# Antibody recognition of a retrotransposon gag domain

The target is the retrotransposon gag domain-containing protein of Austropuccinia psidii MF-1.

Target, whose residues carry no prefix: MSYSEKEALKQLPEASNWPKFSGSGEYDHMELIDYIDGLFIDVPSIPDYWITARLNTAFKGHASIWFTERKKFHGRRNWPWWKIQIFQKYSNGTWIYQKTMSFENAKYSVEKDP

Starting Fv, numbered sequentially along its heavy (H:) and light (L:) chains: VH: EVQLVQSGPELKKPGASVKVSCKASGYTFTYYLMNWVRQAPGQGLEWMGWIFVYFGLTTYADDFKGRFVFSLDTSVSTAYLQISSLKAEDTAVYYCERADKTGNWGQGTLVTVSS VL: DIQVTQSPSSLSASVGDRVTITCITSTDIKKGLNWYQQKPGKVPKLLISGASTLQPGVPSRFSGSGSGTDFTLTISSLQPEDVATYYCLQYYTKLFTFGQGTKVEIK

Backbone model:
Amino acid sequence: MSYSEKEALKQLPEASNWPKFSGSGEYDHMELIDYIDGLFIDVPSIPDYWITARLNTAFKGHASIWFTERKKFHGRRNWPWWKIQIFQKYSNGTWIYQKTMSFENAKYSVEKDP
Amino acid sequence: EVQLVQSGPELKKPGASVKVSCKASGYTFTYYLMNWVRQAPGQGLEWMGWIFVYFGLTTYADDFKGRFVFSLDTSVSTAYLQISSLKAEDTAVYYCERADKTGNWGQGTLVTVSS
Amino acid sequence: DIQVTQSPSSLSASVGDRVTITCITSTDIKKGLNWYQQKPGKVPKLLISGASTLQPGVPSRFSGSGSGTDFTLTISSLQPEDVATYYCLQYYTKLFTFGQGTKVEIK
């Protein structure tokens, strides 16, 4: 890890303080996706594996069980791959027809031209 | 103005393939799901599945797993439905519909399969 | 899979009559149900989203009610232009289901 990467990582919230996602009750999984995408926007030099190695801390309840099982089966994956997994698992028709506004924030980081 | 413009009618023999297009305009194509809906002559609406354009992710109703394939060309804002190994019972109007609370439908594409 | 049972399959009523159409689902779908109108030879049109939200430009004689498993579309005073087939769509899960449709005719 380079010196500039170490300095960038100091700017990030501790992973234990990230918002937690359970997938239970009234939820919006795009809030988690937007939060993590926001870390990459705020500190572009974050190594992807620093985020994904700590991603388990963002889940609780049944979502934590789901995440653990998925990681065990598929091994190490990057954040773009995990975004798709979270979206696929937790999107339903109600979210699609009623809450698409939250999704629009997540699109910014994918469309950005480096 | 949101528009979904589908390709013209098709007349096919059993065993052939067909590819129906649905060209979108008036909105950001990648932000929405596209439903595909079938209606056989004199019959009701039948949900076939959707494709989420941003991720290219698909979901198919059980009856449409196999011979039916959704795809995209985002460079021309177009969704596609391909049907392989056509059967007479595939004769229907096929609709694309942008999945949102405003209800935007393509005009439908009649596919006729006859021997 | 969520089953949707729409009834009646057809009905015939006079101009001015109150018309009710029902959709019953096999499991609780909250308010994840839309109503569509399809006039003969036309593409389907969204009338009501989220069980009860009337779309802009839809006449106020149309209303939707219900949540959970029992849903109703009501036309308070049937008009000649309301001759159509009506469908509900459940979209609570990621596998959507149309009702079988209700054909409405004028006596």

All structures and effects on binding come from computed models of the complex, not from measurement.

## Around the binding loops

The first variant combines H:Y31L + L:T93Y, in CDR-H1 and CDR-L3. The starting design cannot be placed reliably on the target, so neither original residue has assignable contacts. The pair is predicted to be neutral, and the starting design remains the current lead. The variant's placement is also uncertain, leaving no structural basis for judging either edit.

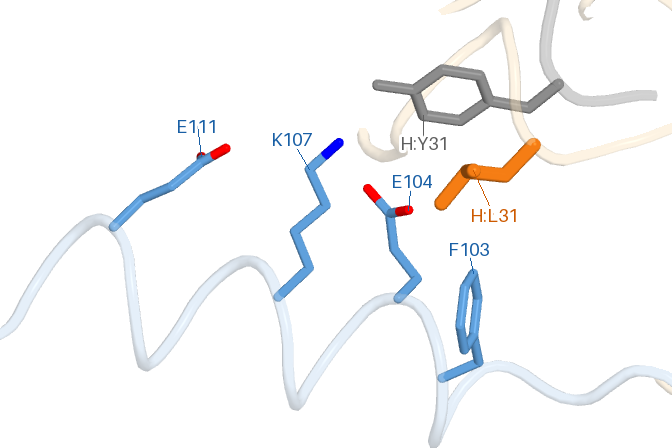
H:Y31L is shown with target F103, E104, K107 and E111, the old side chain in gray, the new one in orange and the target's residues in blue. In every panel, a dashed line is a polar contact in that particular model; only those that persist from model to model count as bonds in the text.

H:K101W replaces a flexible, charged CDR-H3 residue, whose partners are likewise unknown, with a large aromatic one. This variant ranks worse and is set aside. It has no dependable binding mode either, so contacts cannot explain the decline.

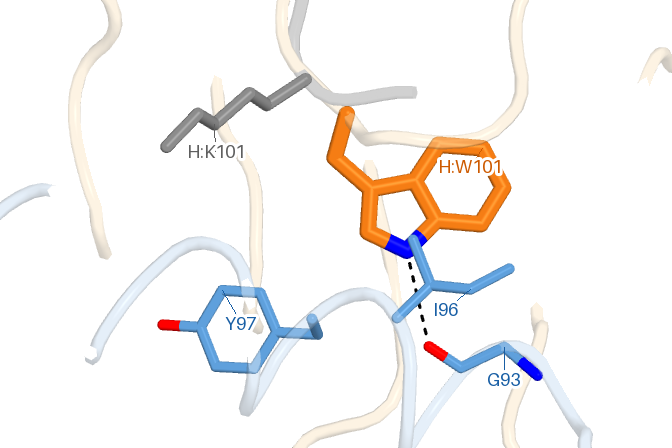
H:K101W is shown with target G93, I96 and Y97.

H:F55Y + L:L89I adds a hydroxyl in CDR-H2 and moves a side-chain branch in CDR-L3, again at positions without established contacts. The ranking is about the same, and neither edit is kept. These conservative changes leave the antibody's position unresolved.

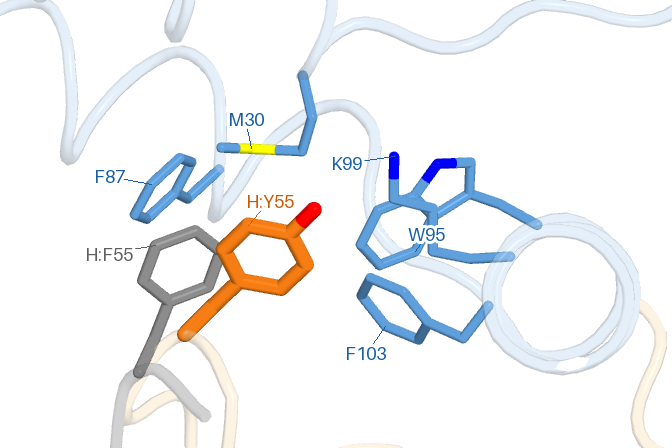
H:F55Y is shown with target M30, F87, W95, K99 and F103, with the old binder laid onto the new pose.

## CDR-L3 and the surface from F87 to Q98

L:K94F exchanges a CDR-L3 lysine, with no defined partner in the starting design, for phenylalanine. The edit is predicted to strengthen binding, and the variant becomes the current lead. The complex now has a well-defined arrangement, with L:F94 against target F87, the loop residues S91 and N92, and the helical G93 and I96. A nonpolar ring probably suits this uncharged patch better than lysine, whose charge is costly to remove from water.

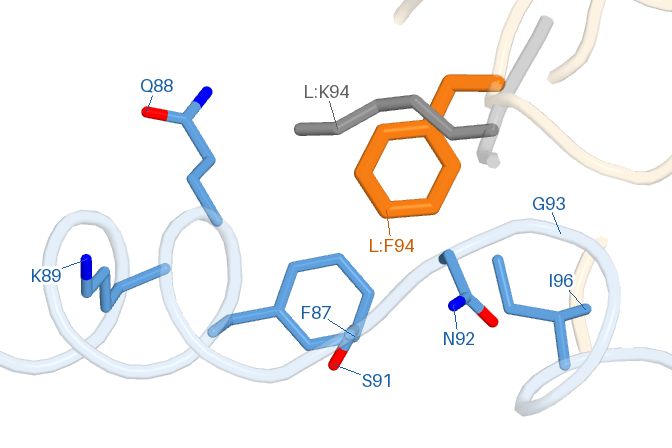
L:K94F is shown with target F87, S91, N92, G93 and I96.

In the same loop, L:Y91H alters a tyrosine that rests on target G93, T94 and Y97, hydrogen-bonds to Q98 and shares a backbone hydrogen bond with T94. The result is a poorer predicted binder, so tyrosine stays. The model no longer places the antibody with confidence. Histidine is smaller and more polar, and may be unable to cover this helix while also reaching Q98.

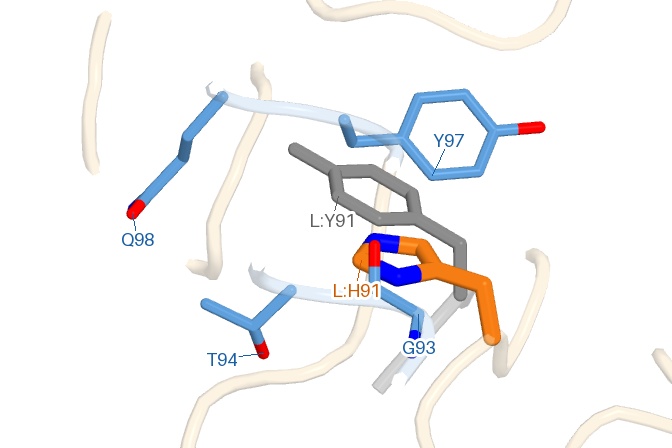
L:Y91H is shown with target G93, T94, Y97 and Q98.

## CDR-H1 and CDR-H2 near D34 and E104

H:T30K + H:Y31W changes neighbours in CDR-H1. The threonine has no consistent target contact, while the tyrosine lies against F103. The predicted effect is strongly positive, and both edits join L:K94F in the current lead. H:K30 forms a salt bridge with target D34, H:W31 spans M30, D34 and F103, and H:F52 gains contact with M30. Charge pairing and the broader indole ring could both help, but this variant does not separate their contributions.

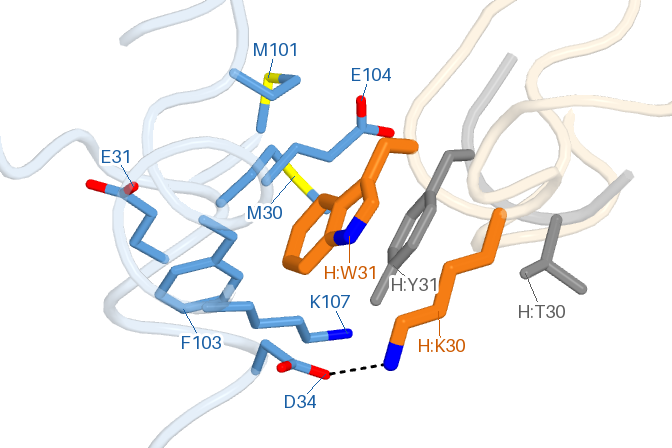
H:T30K + H:Y31W is shown with target M30, E31, D34, M101 and F103.

H:Y54K puts a positive charge in CDR-H2, where tyrosine packs against target M30 and I33 and hydrogen-bonds to D34 and D37. The variant ranks far worse and is dropped. No reliable binding mode remains. Nearby acids evidently do not guarantee a good site for lysine, which probably cannot replace the combination of a flat packing surface and a firmly positioned hydroxyl.

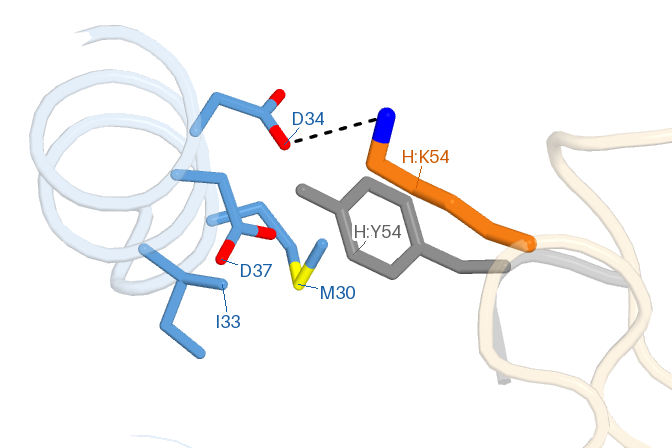
H:Y54K is shown with target M30, I33, D34 and D37.

H:Y27W enlarges a CDR-H1 residue that only grazes target E104. This edit is predicted to weaken binding and is not retained. The tryptophan finds no lasting partner, while H:F55 loses its packing against M30 and I84, and L:Y91 its packing against Q98. The extra bulk may shift the loop or the antibody's approach, disturbing contacts elsewhere.

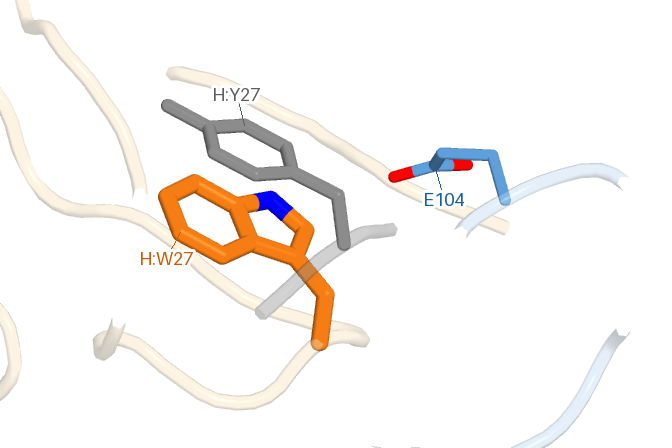
H:Y27W is shown with target E104.

## Heavy-chain packing at Y97 and M30

In CDR-H3, H:A99R substitutes a long, charged side chain for a methyl group that sits against target Y97. It is predicted to be highly deleterious, and the current lead stands. The complex loses its defined arrangement, plausibly because the space beside Y97 cannot accommodate arginine's size or charge.

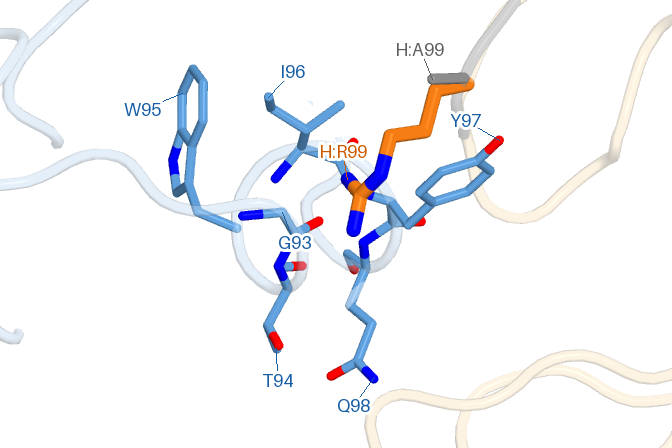
H:A99R is shown with target G93 through Q98, with the variant laid onto the earlier design's pose.

H:W31L replaces the CDR-H1 indole that covers target M30, D34 and F103. The variant is a much poorer predicted binder, and tryptophan is kept. Of those partners, leucine holds only D34, and the packing of H:F55 against I84 and L:Y91 against Q98 also disappears. Because H:K30 is still present, this comparison isolates a preference for tryptophan over leucine, probably because the wide ring can bridge M30 and F103. Leucine's apparent harmlessness in the first variant may reflect the lack of a settled interface to disrupt.

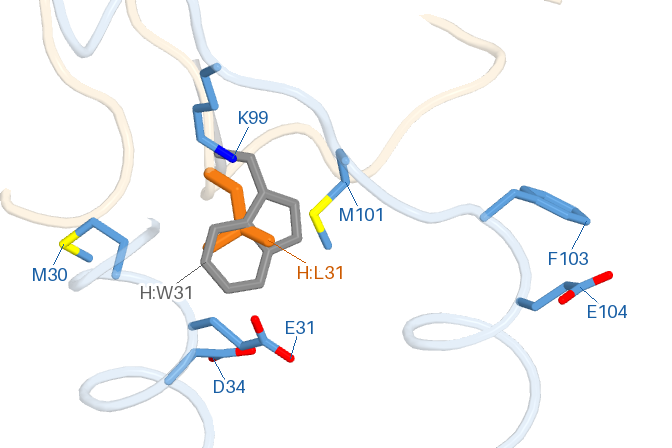
H:W31L is shown with target M30, D34, K99, M101 and F103.

H:A99V adds two methyl groups to the alanine beside target Y97. The predicted effect is strongly negative, so alanine remains. Valine still touches Y97, but the hydrogen bonds from H:N35 and H:E97 to that tyrosine are lost, as is L:Y91 packing against Q98. Together with the arginine result, this suggests a tight size limit: even a modest, uncharged addition may separate Y97 from its polar partners.

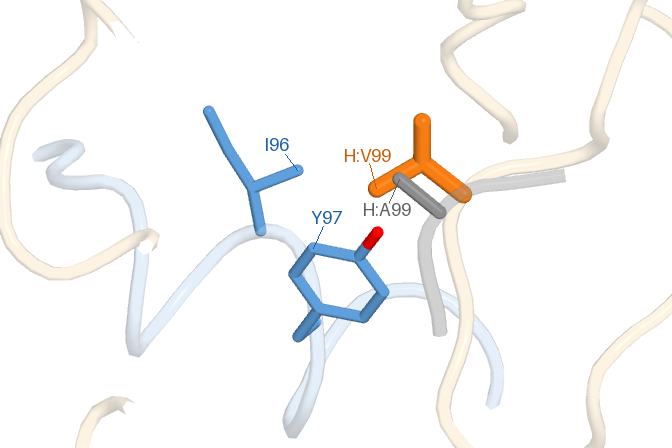
H:A99V is shown with target I96 and Y97.

H:Y54H offers a smaller ring in place of the tyrosine that contacts target M30 and I33 and bonds to D34 and D37. Binding is predicted to weaken greatly, and the edit is discarded. Histidine merely brushes M30. Also gone are the H:K30 salt bridge to D34, H:F52 packing against M30 and the L:Y91 hydrogen bond to Q98. Since neither lysine nor histidine substitutes well, the site appears to need both tyrosine's ring and the reach of its hydroxyl.

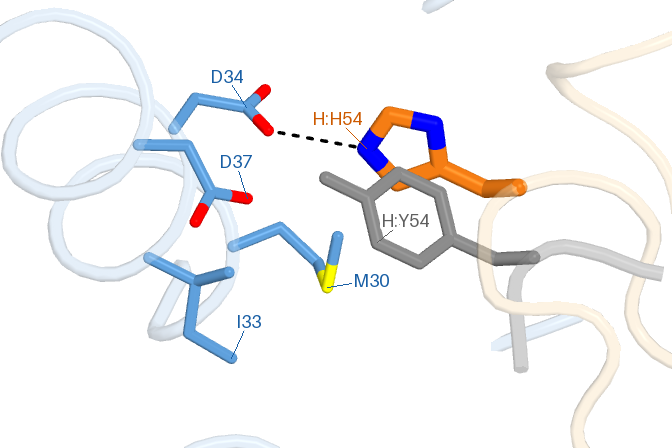
H:Y54H is shown with target M30, I33, D34 and D37.

## The rim beside E104

H:T28H + H:D100T edits CDR-H1 and CDR-H3 together. H:T28 hydrogen-bonds to target E104, including through backbone, while H:D100 makes only glancing contact with I96 and Y97. The pair ranks worse and is not carried forward. H:H28 just skims E104, and H:T100 does the same at Y97. L:Y91 gains a backbone hydrogen bond with G93 but loses packing against Q98. Losing the bonds to E104 is a plausible cost, although either edit could be responsible.

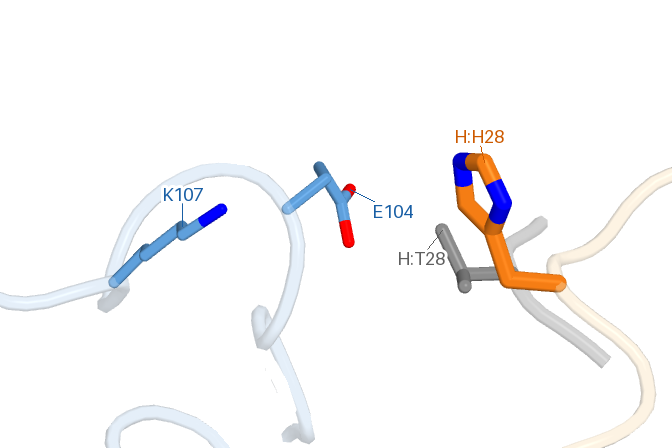
H:T28H is shown with target E104 and K107.

H:Y32F removes the hydroxyl from a CDR-H1 tyrosine in marginal contact with target M101 and E104. Predicted binding is essentially unchanged, and the current lead keeps its tyrosine. The phenylalanine lies against E104, which suggests that the hydroxyl adds little in this setting.

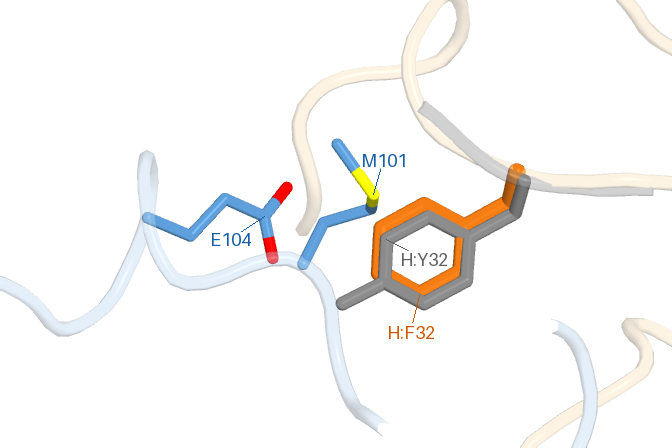
H:Y32F is shown with target M101 and E104.

## Heavy-chain contacts from F87 to E104

H:F52Y adds a hydroxyl to a CDR-H2 ring that rests on target M30 and F87. The variant is a better predicted binder and becomes the current lead. H:Y52 keeps both partners and extends its packing to W95 and I96. No hydrogen bond to the target is evident for the hydroxyl, so the benefit may come from longer reach or a small shift of the ring.

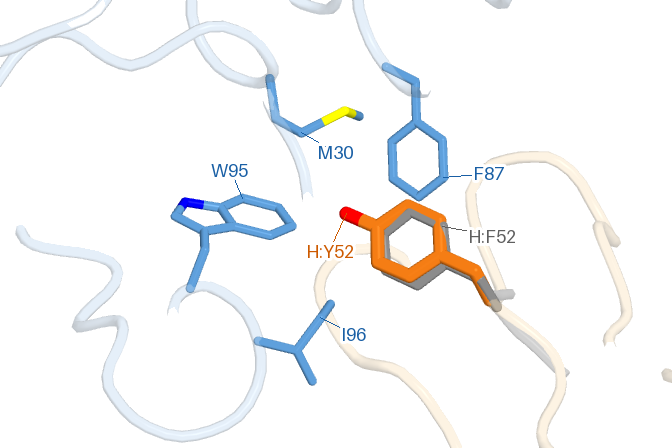
H:F52Y is shown with target M30, F87, W95 and I96.

H:Y32L + H:E97L replaces two polar side chains with leucine. In the current lead, H:Y32 now hydrogen-bonds to target E104, and H:E97 in CDR-H3 both packs against and hydrogen-bonds to target Y97. The combination is predicted to be strongly deleterious, and neither edit is adopted. The antibody's placement becomes uncertain. Leucine can supply neither hydrogen bond, and losing a partner for Y97 would echo H:A99V. However, the ring at H:32 is also removed, so the cause cannot be assigned to one edit.

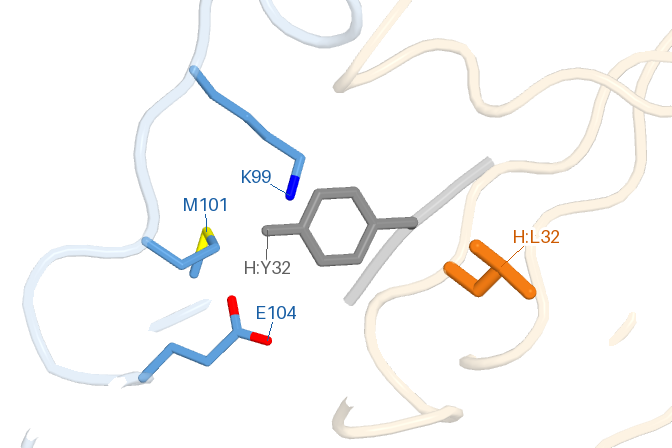
H:Y32L is shown with target K99, M101 and E104, with the variant laid onto the earlier design's pose.

## The interface as a whole

The best design carries H:T30K + H:Y31W + H:F52Y + L:K94F. It ranks far better than the starting design and has a confidently modelled interface.

Its sequence is: VH: EVQLVQSGPELKKPGASVKVSCKASGYTFKWYLMNWVRQAPGQGLEWMGWIYVYFGLTTYADDFKGRFVFSLDTSVSTAYLQISSLKAEDTAVYYCERADKTGNWGQGTLVTVSS VL: DIQVTQSPSSLSASVGDRVTITCITSTDIKKGLNWYQQKPGKVPKLLISGASTLQPGVPSRFSGSGSGTDFTLTISSLQPEDVATYYCLQYYTFLFTFGQGTKVEIK

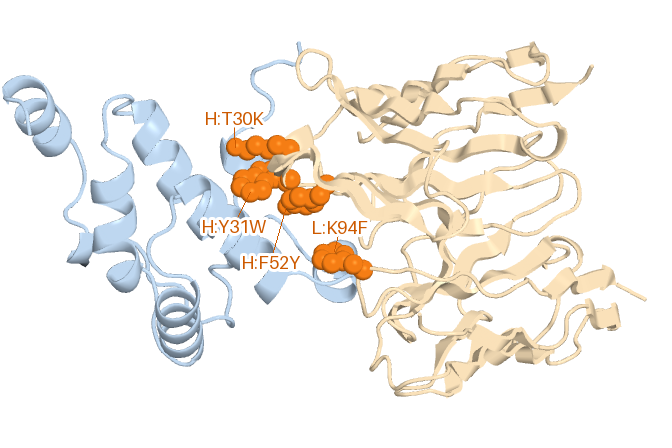
The final complex is shown with the target in pale blue, the binder in pale orange and the side chains that differ from the start as orange spheres.

The predictions favor broad aromatic coverage of this target, supported by well-placed polar groups. Along the helical face from M30 to D37, they favor tryptophan at H:31, which reaches across to M101 and F103, and tyrosine at H:54, which combines packing with hydrogen bonds to D34 and D37. Lysine at H:30 adds a salt bridge to D34, though its separate value is untested. Around F87 and I96, the preferred residues are phenylalanine at L:94 and tyrosine at H:52, with the unchanged H:F55 and H:L57 also covering F87.

Target Y97 appears to call for a precise fit. The models favor a small alanine at H:99, alongside hydrogen bonds from H:N35 and H:E97 and packing from L:L89 and L:F96. Tyrosine is preferred at L:91, where it lies against Y97 and bonds to Q98. Near E104, H:32 tolerates phenylalanine in the background tested.

The predictions argue against added bulk at H:99 or H:27, against the smaller side chains tried at H:31, H:54 and L:91, and against trading H:Y54 for a positive charge merely because acids lie nearby. More tentatively, since the evidence comes from paired edits, they favor preserving the hydrogen-bonding side chains at H:28 and H:97.